Biochemist: Our target is a bacterial histidine kinase, possibly just one domain of it: MVMQELKDKIFQAQSEGDIASLYVLESQAHESFDEDTLMAYYANILDLALERLTNALENLEKLDMNEVQDFATLRALYEYAIEHYSAGSATDASALFEVLGGISNDEEFSIAMSVHRAGCDAKIPFDDFIDEYVDMVATQNGGKFYISTFKKEISQ

The starting binder is a nanobody: QVKLQESGGGLVQPGESLTLSCAVSVRNFFRYWLGWYRQAPGKQREMVASISWDGTIDYLDSVKGRFTVSRDNTKNTVKLQMNSLKPEDTAIYYCNARRTSSFSSENYWGQGTQVTVSS

Predicted starting complex, target first:
């Protein structure tokens, strides 16, 4: 895709709040943009996802994993929560995982978020959570955007 | 210290296969976007294949159907299976690992491995 065509498609998706299309364009953005521009790209995705989350919370609505924009919203918010957990901000990450578990209509996702939250609340550092509690092979094979499978229970 | 170590390059005949492998020493490897790039003499470096943390894959058009990228999140490796190799595939192949968010950006490169397809 020519650089100007890519920029036009991104601008259109951003203007429409079309998070799903921004993820479709993600690989081309990675190949075409410098690091600062790519950081701004992800910042815009997060802003759009937080706006959708706020609207859902204000309207007492759940996000539907089968709806493409809600799926993309949950993905963006999950990646945000993981950033907090991996950076050692366990209290903020715990709050984000709790919101994610409550706002989604998908039971498997909500269960996985409760496990992430349990790791945060037990003060398990992110690296130890990954190494000791996550079944990375099963998670990869499951093809989800989130850590979906675990090999050990968190005692709390 | 982050280290990317490519292996599997070499000299082959047209139509043969090679498997490139890259060992990546980052923490939380599963979070990284991984890729293979190549640079032929006198040409700019180009993306050959990429694989995101959720398994989304992209290929250079000229290698689609011949090359397959994969990742192993337990061994921290990314592989490129190269089938039906052509003289045009001759290049230095580089492993890349990157992770970008609204908070930070990381971008790491290997030293490269030579692939030569005799004509």
């Amino acid at each position: 895709m020519v650089m100007q065509e890519l920029k036009d498609k991104i601008f259109q998706a951003q203007s429409e709040g079309d998070i799903a299309s921004l993820y479709v364009l993600e690989s081309q953005a990675h190949e075409s943009f410098d690091e600062d521009t790519l950081m701004a790209y992800y910042a815009n995705i997060l802003d759009l996802a937080l706006e959708r989350l706020t609207n859902a919370l204000e309207n007492l609505e759940k996000l539907d994993m089968n709806e493409v924009q809600d799926f993309a919203t949950l993905r963006a918010l999950y990646e945000y929560a993981i950033e907090h957990y991996s950076a050692g901000s366990a209290t903020d990450a715990s709050a984000l995982f709790e919101v994610l578990g409550g706002i989604s209509n998908d039971e498997e996702f909500s269960i996985a978020m409760s496990v992430h939250r349990a790791g945060c609340d037990a003060k398990i550092p992110f690296d130890d959570f990954i190494d000791e509690y996550v079944d990375m092979v099963a998670t990869q094979n499951g093809g989800k955007f989130y850590i979906s499978t675990f090999k050990k229970e968190i005692s709390q | 210290q982050v280290k990317l170590q490519e292996s599997g390059g070499g000299l082959v005949q047209p139509g043969e296969s090679l498997t490139l492998s890259c060992a990546v020493s980052v923490r939380n490897f599963f979070r990284y976007w991984l890729g293979w790039y190549r640079q032929a003499p006198g040409k700019q470096r180009e993306m050959v294949a990429s694989i995101s943390w959720d398994g989304t894959i992209d290929y250079l058009d000229s290698v689609k159907g011949r090359f397959t990228v994969s990742r192993d999140n337990t061994k921290n490796t990314v592989k490129l299976q190269m089938n039906s190799l052509k003289p045009e595939d001759t290049a230095i192949y580089y492993c890349n690992a990157r992770r970008t968010s609204s908070f930070s950006s990381e971008n790491y490169w290997g030293q490269g491995t030579q692939v030569t397809v005799s004509s």

How does it sit?

Structural biologist: With each chain numbered sequentially, CDR1 reaches target Asp127, Glu83 and a hydrophobic patch around Ile147. CDR2 meets target Phe145, while CDR3 lies against target helices bearing Met39 and Glu83. All structures and binding effects here are computed, not measured.

Biochemist: Should the binder variant D54N/F103L bind worse than the start?

Structural biologist: Binder Asp54 pairs with target Arg75, and Phe103 rests on target Tyr80 and Glu83. The variant is predicted to bind better and becomes the current lead. Leu103 keeps both partners, while Asn54 has no stable contact. The contacts don't explain the gain.

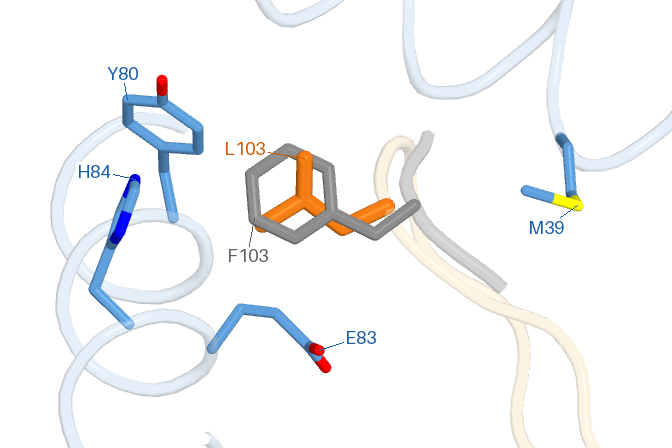
F103L beside target Tyr80 and Glu83, with the old side chain gray, the new orange and target residues blue. Only one of the repeated predictions is pictured each time, with dashes for its possible hydrogen bonds; the text follows the consensus of the predictions, so the two can differ.

Biochemist: How would W33R/S104F change the interaction?

Structural biologist: Trp33 covers target Glu26, Ser27 and His30; Ser104 hydrogen-bonds to target Glu83. The prediction is weaker binding. Arg33 gains a salt bridge to Glu26, which perhaps cannot repay losing the aromatic ring and Ser104's hydrogen bond.

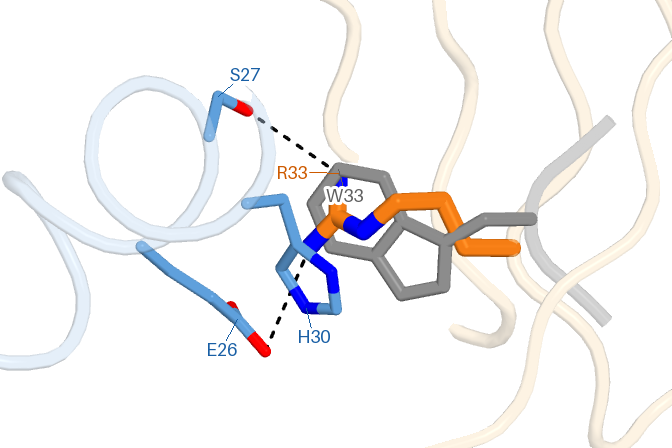
W33R with target Glu26, Ser27 and His30.

Biochemist: Is binding preserved with N28V/S105E?

Structural biologist: Asn28 touches target Phe126 and hydrogen-bonds to Asp127; Ser105 meets target Glu35 and Met39. Predicted binding is reduced. Val28 loses its contacts, and Glu105 puts negative charge beside Glu35, so either substitution could hurt.

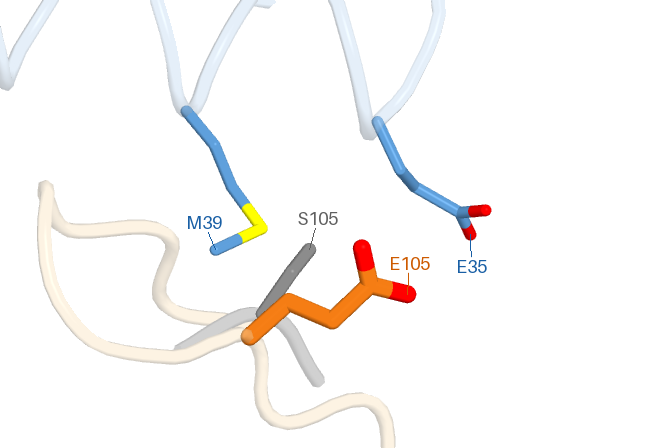
S105E with target Glu35 and Met39.

Biochemist: Should R27K/R31H bind worse than the current lead?

Structural biologist: Arg27 pairs with target Asp127 and Asp131; Arg31 engages target Glu83 and Ser86. Yes, worse binding is expected. Lys27 keeps only the Asp131 salt bridge, and His31 settles on target Ile82. Poorer charge pairing is the likely cost.

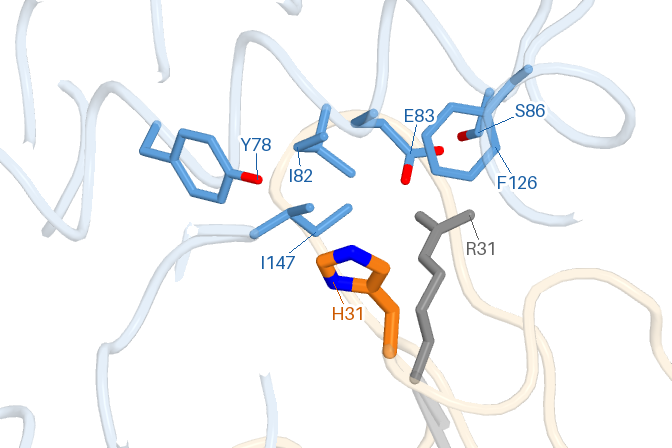
R31H with target Ile82, Glu83 and Ser86.

Biochemist: What would S104T/S105A do?

Structural biologist: Ser104 bonds to target Glu83, and Ser105 adjoins target Glu35 and Met39. Modelled binding stays about the same, so the current lead stands. Thr104 only grazes the target, while Ala105 keeps both neighbours, suggesting neither serine is essential here.

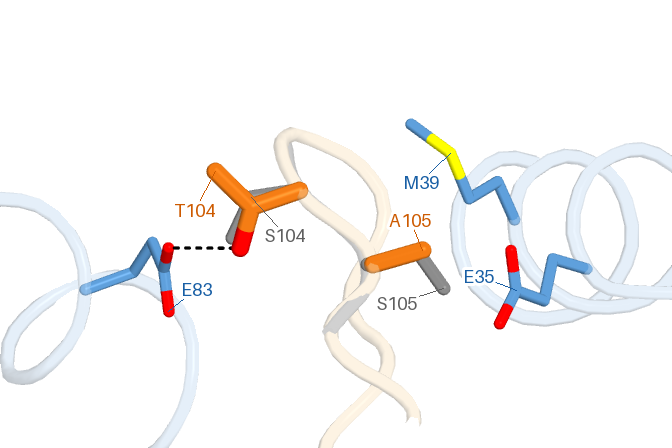
S104T/S105A with target Glu35, Met39 and Glu83.

Biochemist: Does binding hold with W53N/T100N/S101Y/S102Y?

Structural biologist: Trp53 touches target Phe145, and Thr100 nestles among target Leu38, Met39 and Tyr42. Ser101 bonds to target Glu83; Ser102 meets target Tyr42 and Ala43. Predicted binding falls sharply. Tyr102 makes broad new contacts, but the other three positions largely disengage. Added bulk may unseat CDR3.

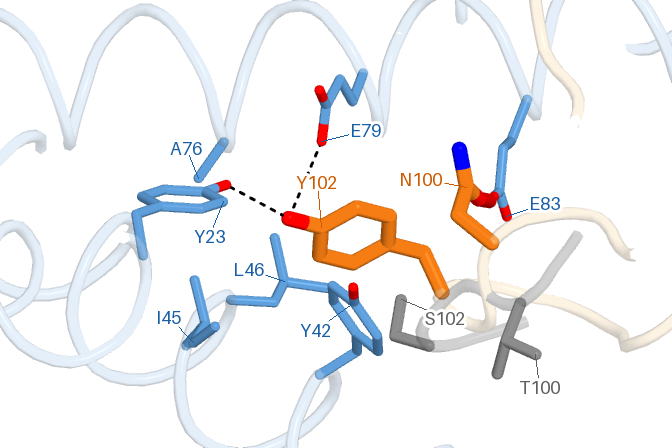
T100N/S102Y with target Tyr23, Tyr42, Leu46 and Glu83.

Biochemist: Would R27F/R31N bind worse?

Structural biologist: These arginines pair with target Asp127, Asp131 and Glu83. Yes, it is predicted to. Both neutral replacements merely brush the surface, again suggesting that the salt bridges matter.

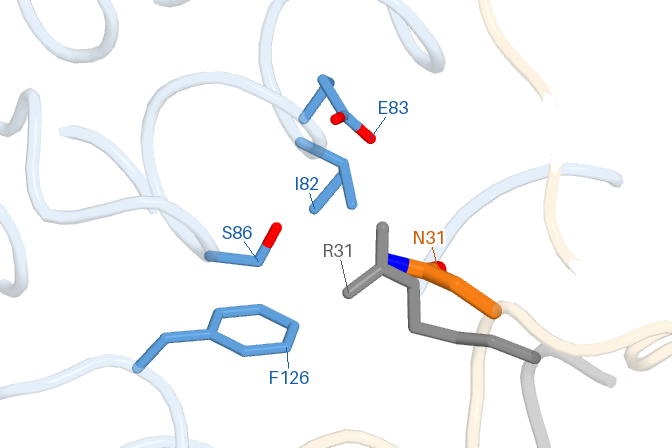
R31N with target Ile82, Glu83 and Ser86.

Biochemist: How would R27F/S102G affect binding?

Structural biologist: Arg27 holds those target aspartates, and Ser102 rests on target Tyr42 and Ala43. Computed binding weakens. Phe27 touches Asp127 but cannot pair with its charge, and Gly102 has no side chain to pack. Both losses may contribute.

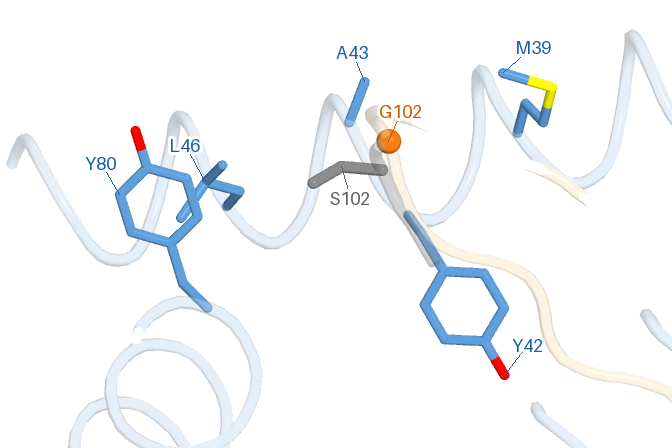
S102G with target Met39, Tyr42 and Ala43.

Biochemist: Is binding preserved with W33Y/W53F/N54Y/D58Y?

Structural biologist: Trp33 covers target Glu26, Ser27 and His30, and Trp53 meets target Phe145; binder Asn54 and Asp58 lack stable contacts. Predicted binding is preserved and improved, making this the current lead. Tyr33 keeps the same neighbours and Phe53 moves to target Thr139. Tyr54 lies against target Arg75, Lys144 and Phe145, and Tyr58 against target Ser27. Filling two idle positions with rings plausibly helps, though no substitution is isolated.

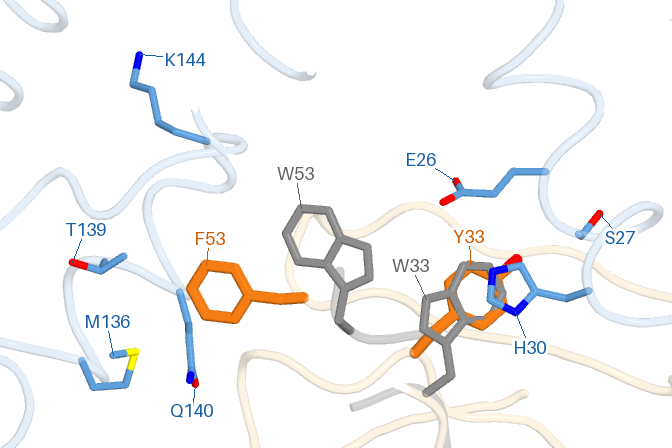
W33Y/W53F with target Glu26, Ser27, His30 and Thr139.

Biochemist: Should Y33R/Y58R bind worse than that?

Structural biologist: Both tyrosines touch target Ser27, and Tyr33 also covers target Glu26 and His30. Yes, far worse by prediction. No reliable binding arrangement emerges, so I can only infer that this helix prefers flat rings to flexible, charged chains.

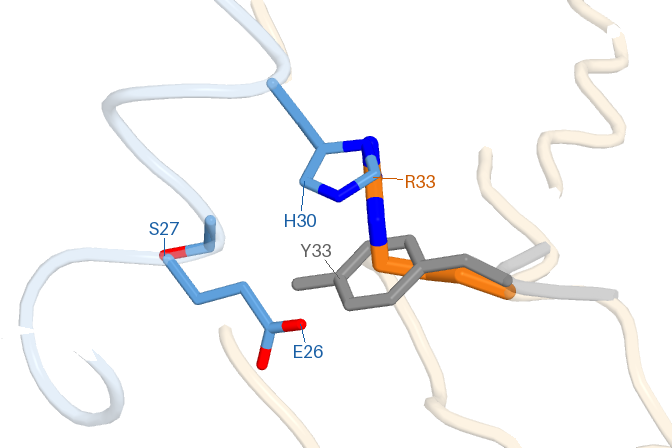
Y33R laid onto the earlier design's pose, with target Glu26, Ser27 and His30.

Biochemist: How would Y54R/L103F change things?

Structural biologist: Tyr54 contacts target Arg75, Lys144 and Phe145; Leu103 contacts target Tyr80 and Glu83. Modelled binding weakens greatly, and the binder's placement is uncertain. The starting design accommodates Phe103, so I suspect repulsion between Arg54 and its positive target neighbours.

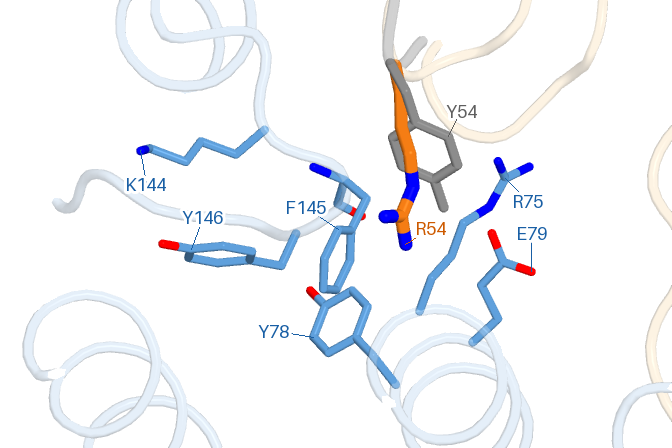
Y54R laid onto the earlier design's pose, with target Arg75, Lys144 and Phe145.

Biochemist: Does F30E/Y33R/T100M/L103P retain binding?

Structural biologist: Phe30 sits among target Phe126, Ile130, Met136 and Ile147. Binder Tyr33, Thr100 and Leu103 lie by target His30, Tyr42 and Tyr80, respectively. Expected binding is greatly reduced, with no trustworthy model of the contacts. A charge in the hydrophobic patch is one of several plausible causes.

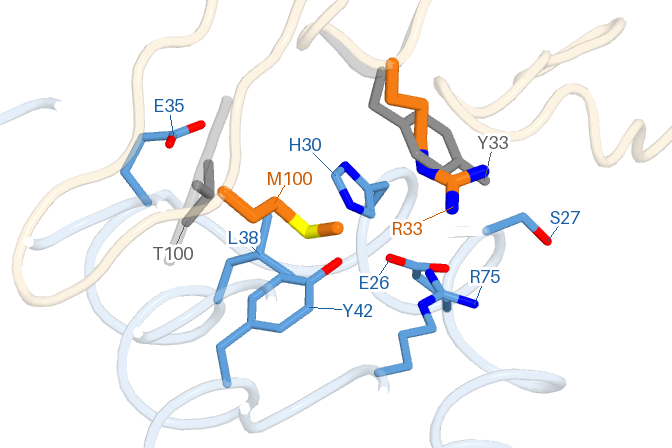
Y33R/T100M laid onto the earlier design's pose, with target Glu26, His30, Leu38 and Tyr42.

Biochemist: Would R27Y/N28Q/F30M/S105D bind worse?

Structural biologist: Arg27 and Asn28 grip target Asp127, Phe30 occupies the hydrophobic patch, and Ser105 bonds to target Glu35. Yes, it is predicted to be far worse. The geometry is unreliable, but CDR1 may lose its hold while Asp105 repels Glu35.

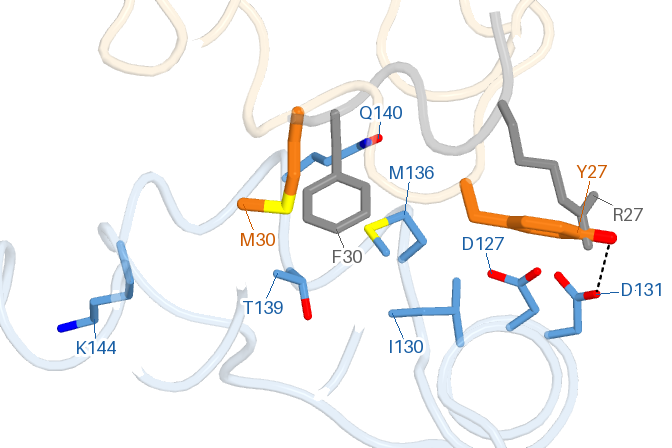
R27Y/F30M with target Asp127, Ile130, Asp131 and Met136.

Biochemist: What would Y33S/F53Y/R98I/S105L do to the interaction?

Structural biologist: Tyr33 and Arg98 both meet target His30, Phe53 touches target Thr139, and Arg98 and Ser105 engage target Glu35. Computed binding is much weaker, without a dependable docked structure. Losing the ring at 33 and those polar partners for Glu35 could explain it.

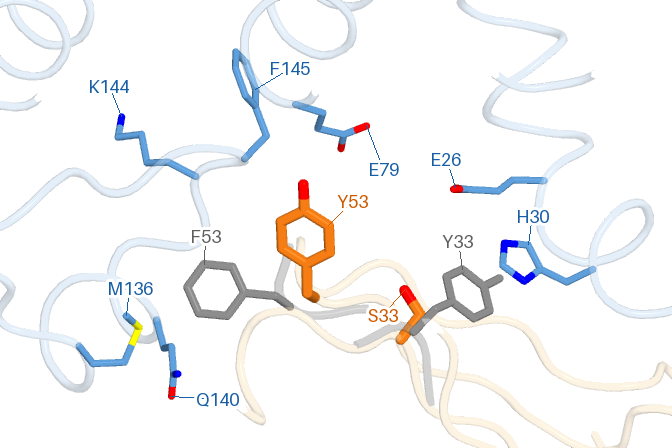
Y33S/F53Y laid onto the earlier design's pose, with target Glu26, His30, Met136 and Phe145.

Biochemist: Is binding preserved with F29V/L103R?

Structural biologist: Phe29 has no lasting target contact; Leu103 rests on target Tyr80 and Glu83. Predicted binding improves, and this becomes the current lead. Val29 stays uninvolved, while Arg103 lies along Glu83 and hydrogen-bonds to target His84. That bond may help, but binder Arg27, Phe30 and Arg31 also change partners, so Val29 could be reshaping CDR1.

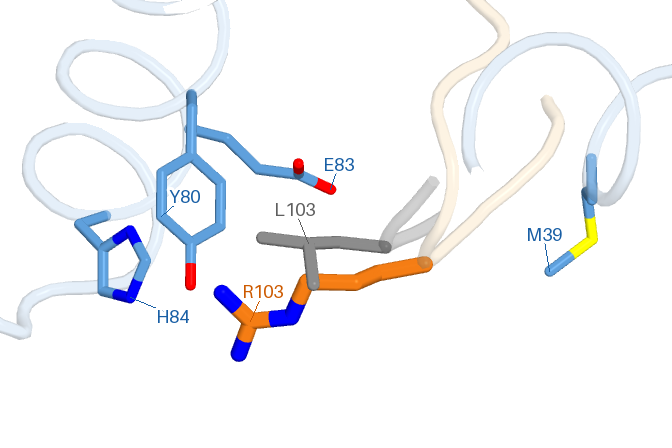
L103R with target Tyr80, Glu83 and His84.

Biochemist: Should F30K/S102P bind worse than the current lead?

Structural biologist: Phe30 now touches target Ile82, Phe126 and Ile147; Ser102 touches target Ala43. Yes, worse binding is expected. The binder shifts: Lys30 pairs with target Asp127, Pro102 adds target Leu46, and binder Arg27 loses its salt bridges. Removing a hydrophobic anchor may cause the slide.

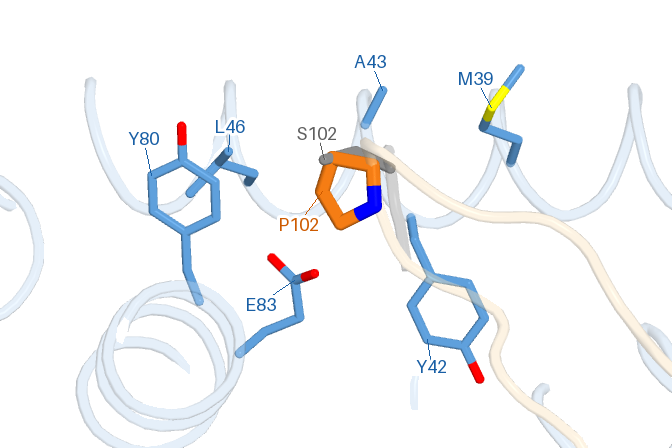
S102P with target Tyr42, Ala43 and Leu46.

Biochemist: How would Y33W/S104H change the interaction?

Structural biologist: Tyr33 now hydrogen-bonds to target Glu26 and Arg75; Ser104 skims target Met39 and Glu83. The pair is predicted to weaken binding. His104 stays peripheral, and Trp33 packs without those bonds, suggesting that the tyrosine hydroxyl matters. Binder Arg103 also loses its contact with Glu83.

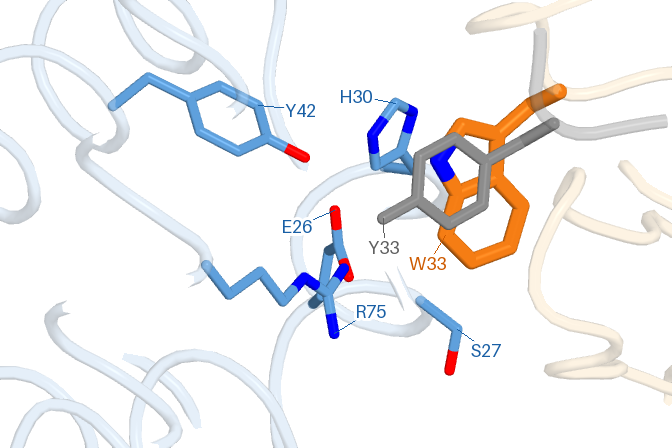
Y33W with target Glu26, His30 and Arg75.

Biochemist: Which design comes out best overall?

Structural biologist: The one carrying F29V/W33Y/W53F/D54Y/D58Y/F103R. Its interface is confidently modelled, and it is predicted to bind far better than the start: QVKLQESGGGLVQPGESLTLSCAVSVRNVFRYYLGWYRQAPGKQREMVASISFYGTIYYLDSVKGRFTVSRDNTKNTVKLQMNSLKPEDTAIYYCNARRTSSRSSENYWGQGTQVTVSS

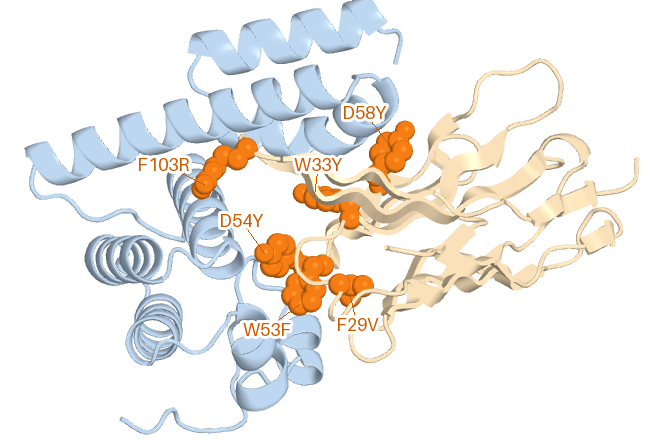
The final complex, with the target pale blue, the binder pale orange and side chains differing from the start as orange spheres.

Biochemist: What does this target want from a binder?

Structural biologist: Substitutions come in groups, so individual roles remain inferences. The predictions favor binder arginines at 27, 31, 98 and 103 facing the target's acidic residues, with Asn28 bonding to target Asp127. They also favor binder rings: Phe30 in the hydrophobic patch, Tyr33 and Tyr54 combining packing with hydrogen bonds, and Phe53 and Tyr58 alongside. In CDR3, compact Thr100, Ser101 and Ser102 fit against the target helices, and position 105 accepts serine or alanine.

They disfavor a charge at binder position 30, arginine at 33, 54 or 58, an acid at 105 beside target Glu35, and bulk at 100 to 102. Even on this acidic surface, a new salt bridge does not appear to make up for losing a well-seated ring.